# Changing an antibody Fv against a PadR family regulator

The target is a PadR family transcriptional regulator from Deinococcus. Its site spans helices bearing exposed tyrosines and a proline, adjoining loops, and strands rich in glutamate and arginine.

Target sequence: MPVLGAQFHILFSLLDGEKHGYAIMKAVQEDTRGRLKLGPATLYTNLKKMLAQGLIAETEKEEQSERRRYYQLSDQGRTLVEDELQQLEATLNLARQRRITGA

Starting Fv: VH: EVQLQQSGVELVRAGSSVKMSCKASGYTSTDYLMNWVKQRPGQGLEWIGYNIFGIDQIAYNEKFKGKTTLTVDKSSSTAYMQLRSLTSEDSAVYFCARTGEGFGIFASVYWGQGTTLTVSS VL: DIQMTQIPSSLSASLGDRVSISCRASQDINNFLNWYQQKPDGTIKLLIYFASKLASGVPSRFSGSGSGTDYSLTISNLEQEDIATYFCQQFNSNPWTFGGGTKLEIK

All structures and outcomes here are computed predictions of the interface, not measurements. Each trial is compared with the reference, the best design so far. Binder residues carry the label VH or VL, and unlabelled residues are the target's. Numbering is sequential along each chain, not by an antibody scheme.

## Trial 1: VH Y27H, G102K, F103K and VL F91V

VH Tyr27 hydrogen-bonds to Gln64, VH Gly102 grazes Arg67, VL Phe91 grazes Ala41, and VH Phe103 has no stable partner. Replacing all four weakens predicted binding. The variant cannot be placed reliably, but its new lysines may be repelled by the arginine-rich strand.

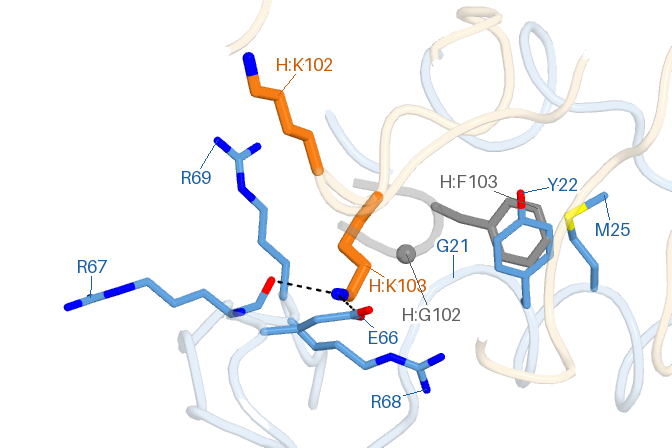
VH G102K and F103K near target Glu66 to Arg69, with old side chains gray, new ones orange and target residues blue. In every panel, a dashed line is a polar contact in that particular model; only those that persist from model to model count as bonds in the text.

## Trial 2: VH S29F and G54M

Larger hydrophobic residues replace VH Ser29, which hydrogen-bonds to Arg68, and VH Gly54, whose backbone bonds to Tyr22. The result is a predicted loss. With no dependable model of the complex, the cause remains open.

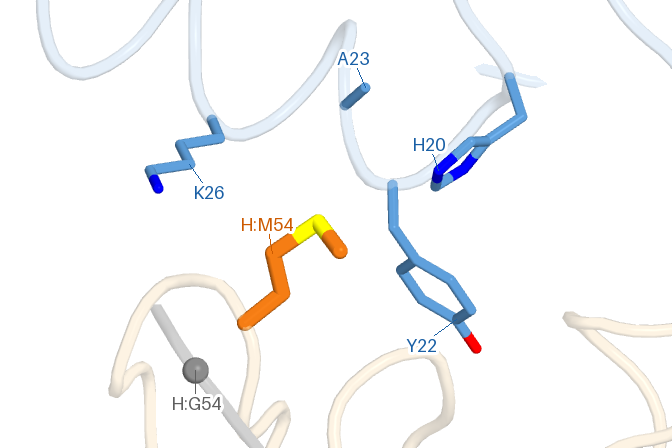
VH G54M with target His20, Tyr22, Ala23 and Lys26.

## Trial 3: VH D31W and I55M

VH Asp31 hydrogen-bonds to His20, touches Tyr22 and forms a salt bridge with Arg68, while VH Ile55 rests against Met25 and Lys26. With tryptophan and methionine there, predicted affinity is lower. The new arrangement is uncertain, though removing the charge partner of Arg68 plausibly contributes.

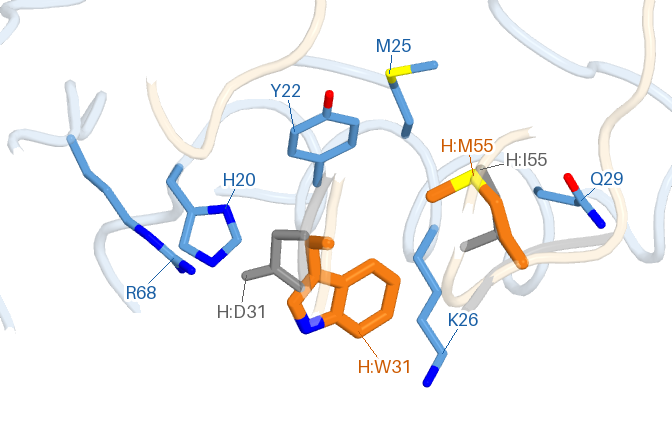
VH D31W and I55M with target His20, Tyr22, Met25, Lys26 and Arg68.

## Trial 4: VH D31T and VL F32D

Threonine replaces the salt-bridging VH Asp31, and aspartate replaces VL Phe32, which lies against Tyr44. A large predicted loss follows, leaving no reliable pose. Giving up an ion pair and an aromatic contact together probably weakens two separate parts of the interface.

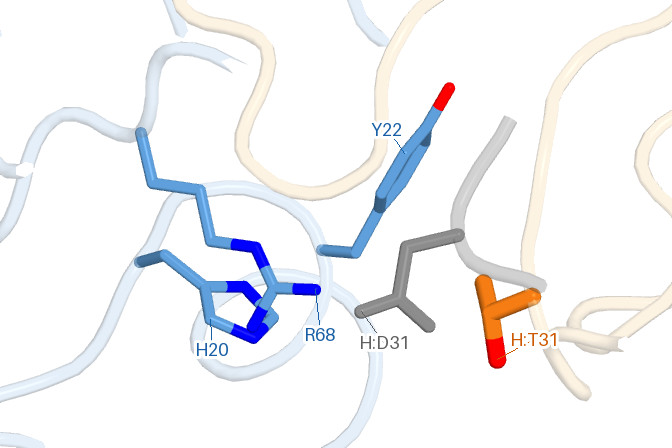
VH D31T with target His20, Tyr22 and Arg68.

## Trial 5: VH D56S and VL F32D

VL F32D again removes the ring beside Tyr44, now with a change at VH Asp56, whose backbone bonds to Gln29. Predicted binding is weaker, and the pose is unresolved. The loss is smaller than in trial 4, suggesting that VH D56S costs less than VH D31T, perhaps because a backbone bond needs no particular side chain.

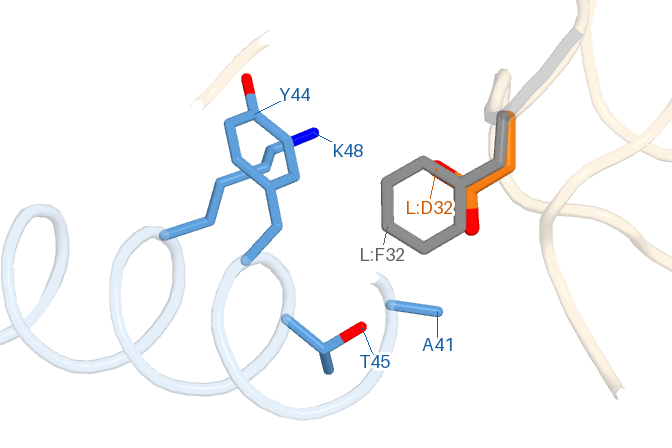
VL F32D, laid onto the reference pose, with target Ala41, Tyr44, Thr45 and Lys48.

## Trial 6: VH Y27R and VL F91W

Arginine replaces VH Tyr27, the hydrogen-bond partner of Gln64, and tryptophan replaces VL Phe91, which scarcely reaches Ala41. The pair gives a predicted gain and enters the reference. VH Arg27 lies against Gln64 without the hydrogen bond, and VL Trp91 covers Pro40 and Ala41. The larger indole probably reaches this nonpolar patch better, although neither change is tested alone.

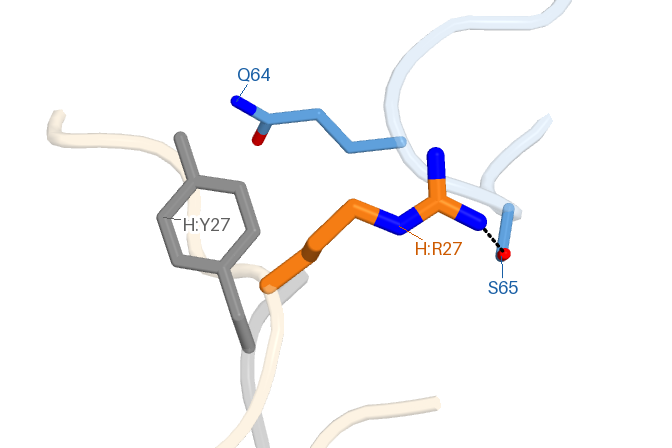
VH Y27R with target Gln64 and Ser65.

## Trial 7: VH E101L and VL W91F

VH Glu101, which leans on Arg68, becomes leucine, and VL Trp91, over Pro40 and Ala41, reverts to phenylalanine. Predicted affinity is much lower. No trustworthy pose emerges; losing the indole's packing may contribute, but the two effects cannot be separated.

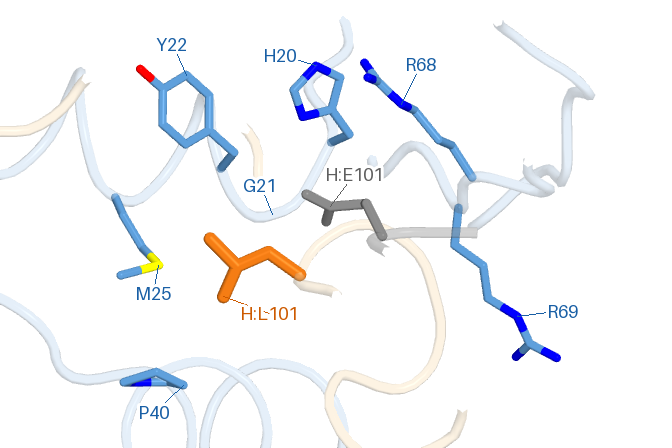
VH E101L with target Tyr22, Arg68 and Arg69.

## Trial 8: VH S29A, D31L, Y50V and E101I

VH Ser29 bonds to Gln64 and Arg68, VH Asp31 touches His20 and Tyr22, VH Tyr50 skims Gly39 and Pro40, and VH Glu101 meets Arg68. Making all four aliphatic brings a large predicted loss. The new contacts are unknown, but removing several polar groups around Arg68 may leave its charge poorly compensated.

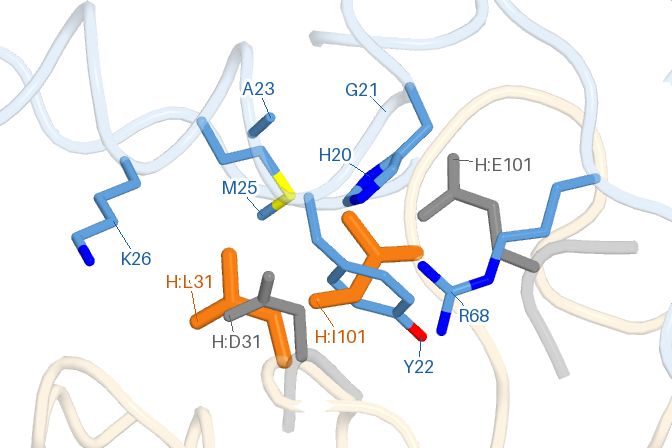
VH E101I and D31L, laid onto the reference pose, with target His20, Tyr22 and Arg68.

## Trial 9: VH T99S, E101L, F103D and S108A

In CDR-H3, VH Thr99 hydrogen-bonds to Tyr22, VH Glu101 contacts Arg68, VH Phe103 brushes Arg69, and VH Ser108 has no lasting contact. With these replaced, predicted binding is stronger, and all four changes are kept.

VH Ser99 retains the Tyr22 bond, and VH Ala108 stays off the target. VH Leu101 fits against Glu66 and Arg68 and makes a main-chain hydrogen bond with Arg69, while VH Asp103 forms a salt bridge with Arg69. The backbone of VH Ile105 also bonds to Tyr22. Charge pairing and closer packing along the strand probably act together. VH E101L also appears in trial 7, so a change in a losing combination can still belong in a winning one.

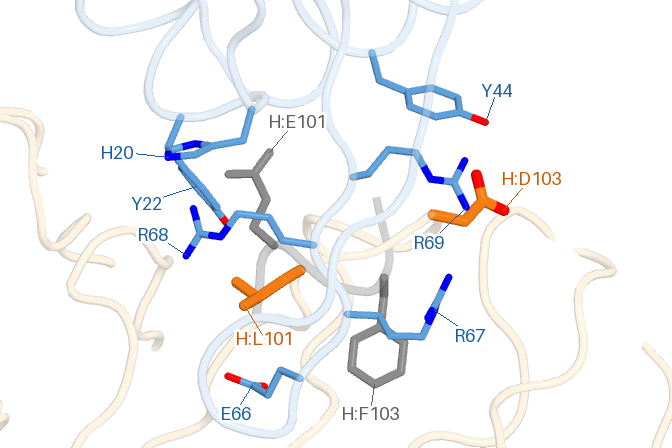
VH E101L and F103D with target Glu66, Arg68 and Arg69.

## Trial 10: VH G54F and I55V

VH Gly54, just within reach of Lys26, acquires a ring, while VH Ile55, set against the same lysine, is shortened. Predicted affinity is higher, and this becomes the reference. VH Phe54 spreads over His20, Tyr22, Ala23 and Lys26. VH Val55 touches Tyr22, Met25 and Lys26 and bonds through its backbone to Gln29, and VH Asp31 regains its Arg68 salt bridge. The ring likely buries open helix surface, with the smaller valine perhaps making room.

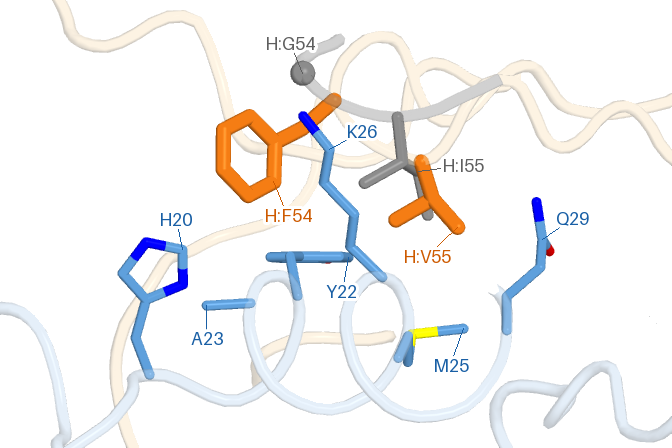
VH G54F and I55V with target His20, Tyr22, Ala23, Met25, Lys26 and Gln29.

## Trial 11: VH Y32P, F54L, S99G and D103F

VH Tyr32 grazes Tyr22, VH Phe54 covers the surface around it, VH Ser99 hydrogen-bonds to it, and VH Asp103 pairs with Lys48 and Arg69. Changing them yields a predicted loss. VH Pro32 meets Tyr22, but VH Leu54 misses His20 and Ala23, and VH Gly99 loses contact. VH Phe103 lies against Tyr44 and Arg69, apparently too little compensation for the lost salt bridges, hydrogen bond and packing.

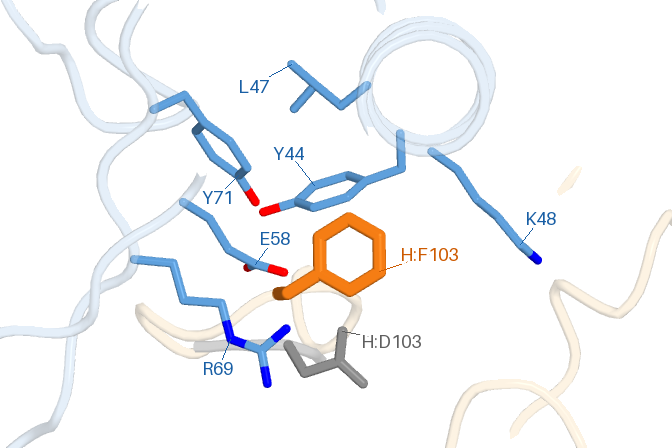
VH D103F with target Tyr44, Lys48 and Arg69.

## Trial 12: VH D31E, L33D, L101Y and VL W91Y

In the reference, VH Asp31 pairs with Arg68, VH Leu33 touches Tyr22, VH Leu101 holds the strand, and VL Trp91 covers Pro40, Ala41 and Tyr44. The variant's predicted binding is far weaker. VH Asp33 hydrogen-bonds to Tyr22, but VH Glu31 disengages and VL Tyr91 only skims Ala41. VH Tyr101 contacts Tyr22 and Arg68 without the Arg69 backbone bond. Conserving charge or aromaticity seems insufficient when side-chain shape changes.

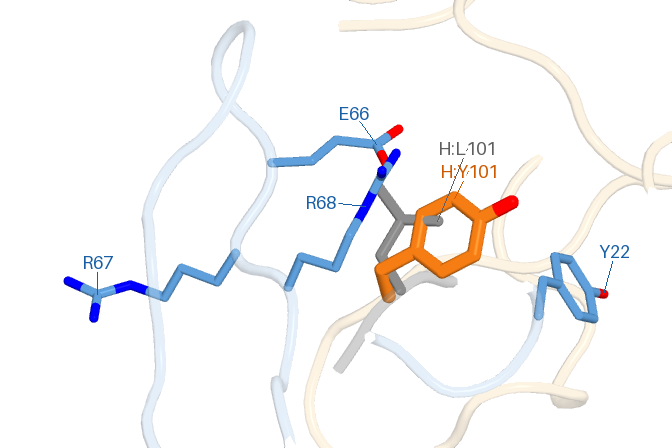
VH L101Y with target Tyr22, Glu66, Arg67 and Arg68.

## Trial 13: VH F54L, S99D, L101Y and F106W

VH Phe106 nestles among Tyr22, Met25, Pro40 and Leu43. It changes along with VH Phe54 and VH Ser99, both partners of Tyr22, and the strand-binding VH Leu101. The predicted loss is large. No credible pose results, though the bulkier residues may crowd positions that already fit closely.

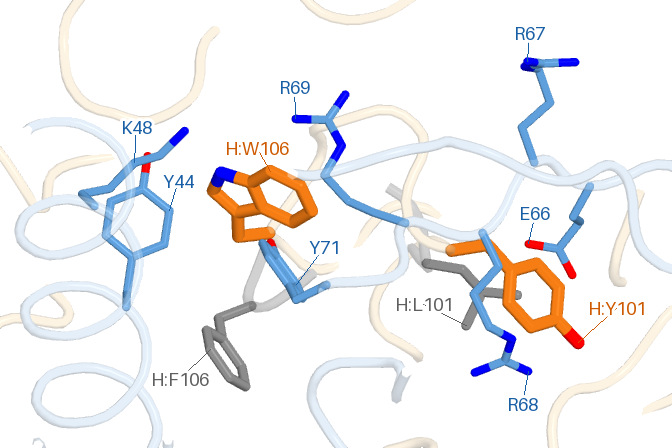
VH F106W and L101Y, laid onto the reference pose, with target Tyr44, Lys48 and Glu66 to Arg69.

## Trial 14: VH Y32I and L101F

VH Tyr32 has only a glancing contact with Tyr22, whereas VH Leu101 engages Glu66, Arg68 and the Arg69 backbone. Replacing them lowers predicted affinity. VH Ile32 has no stable partner, VH Phe101 keeps only Glu66, and VH Arg98 loses its salt bridge to Glu66. As with tyrosine in trial 12, a ring may hold the loop's backbone away from the strand.

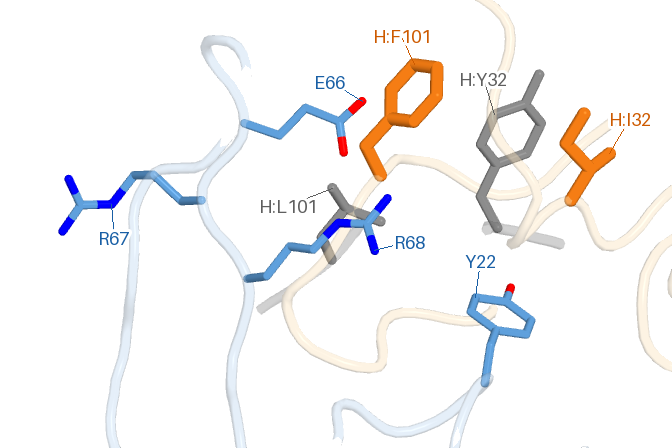
VH L101F and Y32I with target Tyr22, Glu66, Arg67 and Arg68.

## Trial 15: VH D31I and VL W91K

Isoleucine replaces VH Asp31 opposite Arg68, and lysine replaces VL Trp91 over Pro40, Ala41 and Tyr44. Predicted binding becomes much weaker. The complex cannot be modelled with confidence, but both changes look mismatched: one removes a counter-charge, and the other brings a charge to a largely nonpolar patch.

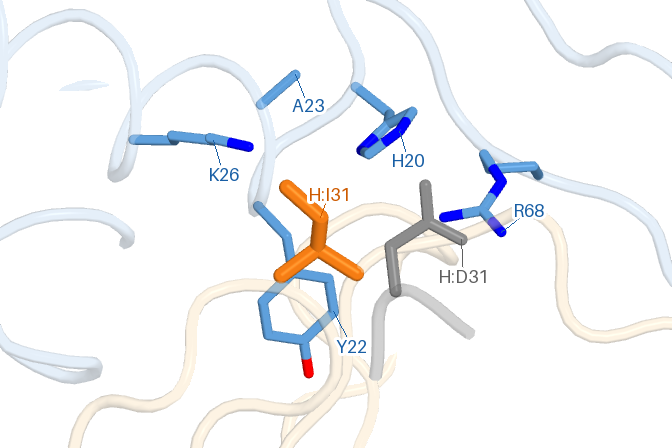
VH D31I, laid onto the reference pose, with target His20, Tyr22 and Arg68.

## Trial 16: VH R27T, Y50A, F54E and L101N

These changes alter the packing of VH Arg27 against Gln64, VH Tyr50 against Pro40, VH Phe54 around Tyr22 and VH Leu101 along the strand. Predicted affinity is far lower. VH Glu54 forms a salt bridge with Lys26, but VH Thr27 only grazes Gln64 and Glu66, VH Ala50 loses contact, and VH Asn101 retains just Glu66. The bridge from VH Asp103 to Arg69 also disappears. The new ion pair apparently cannot offset such widespread losses.

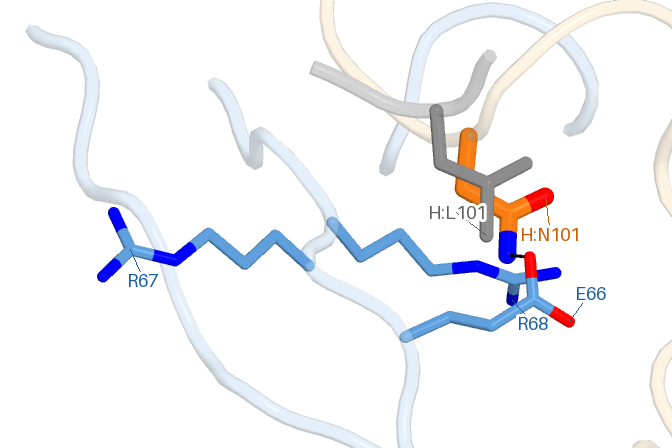
VH L101N with target Glu66, Arg67 and Arg68.

## Trial 17: VH S29N, F53P and VL I29V, S52D

VH Ser29 now merely brushes Gln64, and VH Phe53, VL Ile29 and VL Ser52 make no consistent contact. Together the changes give a predicted gain and are retained. VH Asn29 grazes Arg68, and the others remain off the target. Elsewhere, VH Asp31 gains contact with Tyr22, VH Leu101 with Glu63 and VL Phe32 with Thr45, while some packing on Tyr22, Ala23 and Met25 is lost. The contacts do not clearly explain the gain; altered loop shape is one possibility.

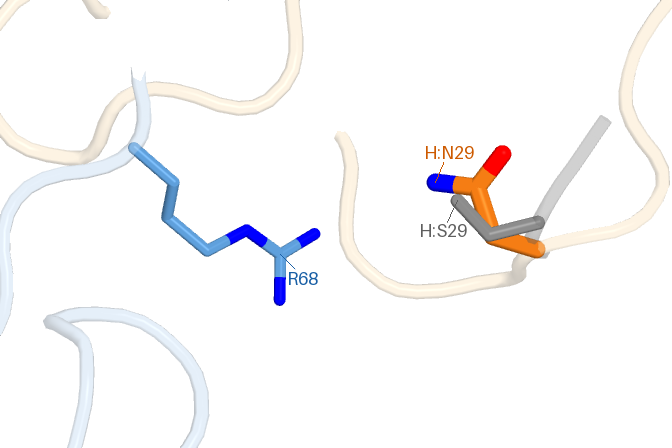
VH S29N with target Arg68, the earlier binder laid onto the new pose.

## The resulting design

Trial 17 gives the best design overall, with a large predicted gain over the start and a confidently modelled interface. It carries VH Y27R, S29N, F53P, G54F, I55V, T99S, E101L, F103D and S108A, with VL I29V, S52D and F91W.

Final Fv: VH: EVQLQQSGVELVRAGSSVKMSCKASGRTNTDYLMNWVKQRPGQGLEWIGYNIPFVDQIAYNEKFKGKTTLTVDKSSSTAYMQLRSLTSEDSAVYFCARSGLGDGIFAAVYWGQGTTLTVSS VL: DIQMTQIPSSLSASLGDRVSISCRASQDVNNFLNWYQQKPDGTIKLLIYFADKLASGVPSRFSGSGSGTDYSLTISNLEQEDIATYFCQQWNSNPWTFGGGTKLEIK

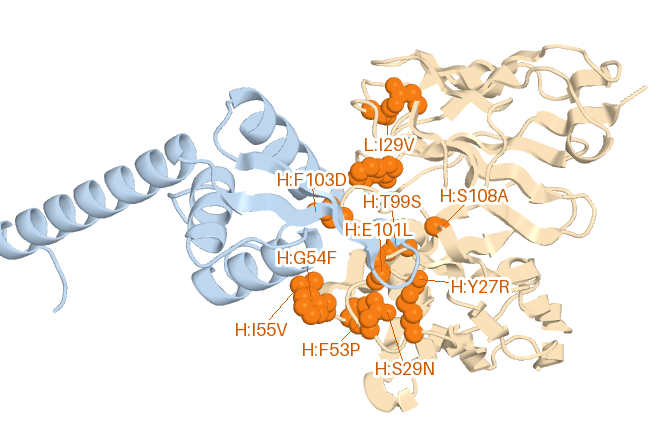
The final complex, with the target pale blue, the binder pale orange and side chains that differ from the start as orange spheres.

## What the predictions favor

On the helices, the predictions favor fitted hydrophobic side chains. VH Phe54 and VH Val55 cover Tyr22, Met25 and Lys26, while the small hydroxyl side chain of VH Ser99 bonds to Tyr22. VH Phe106 spans Tyr22, Pro40 and Leu43, and the rings of VL Trp91 and VL Phe32 cover the patch from Pro40 to Thr45.

Along the charged strands, they favor complementary charges: VH Asp31 by Arg68, VH Asp103 by Arg69 and VH Arg27 by Glu66. Among these, VH Leu101 combines aliphatic packing with backbone hydrogen bonds.

Predicted losses accompany every replacement of VH Asp31, VH Phe54, VH Leu101 or VL Trp91, as well as lysines facing the arginine strand and aspartate in place of VL Phe32. These are the changes to avoid, although all come in combinations, so each single-position preference remains an inference.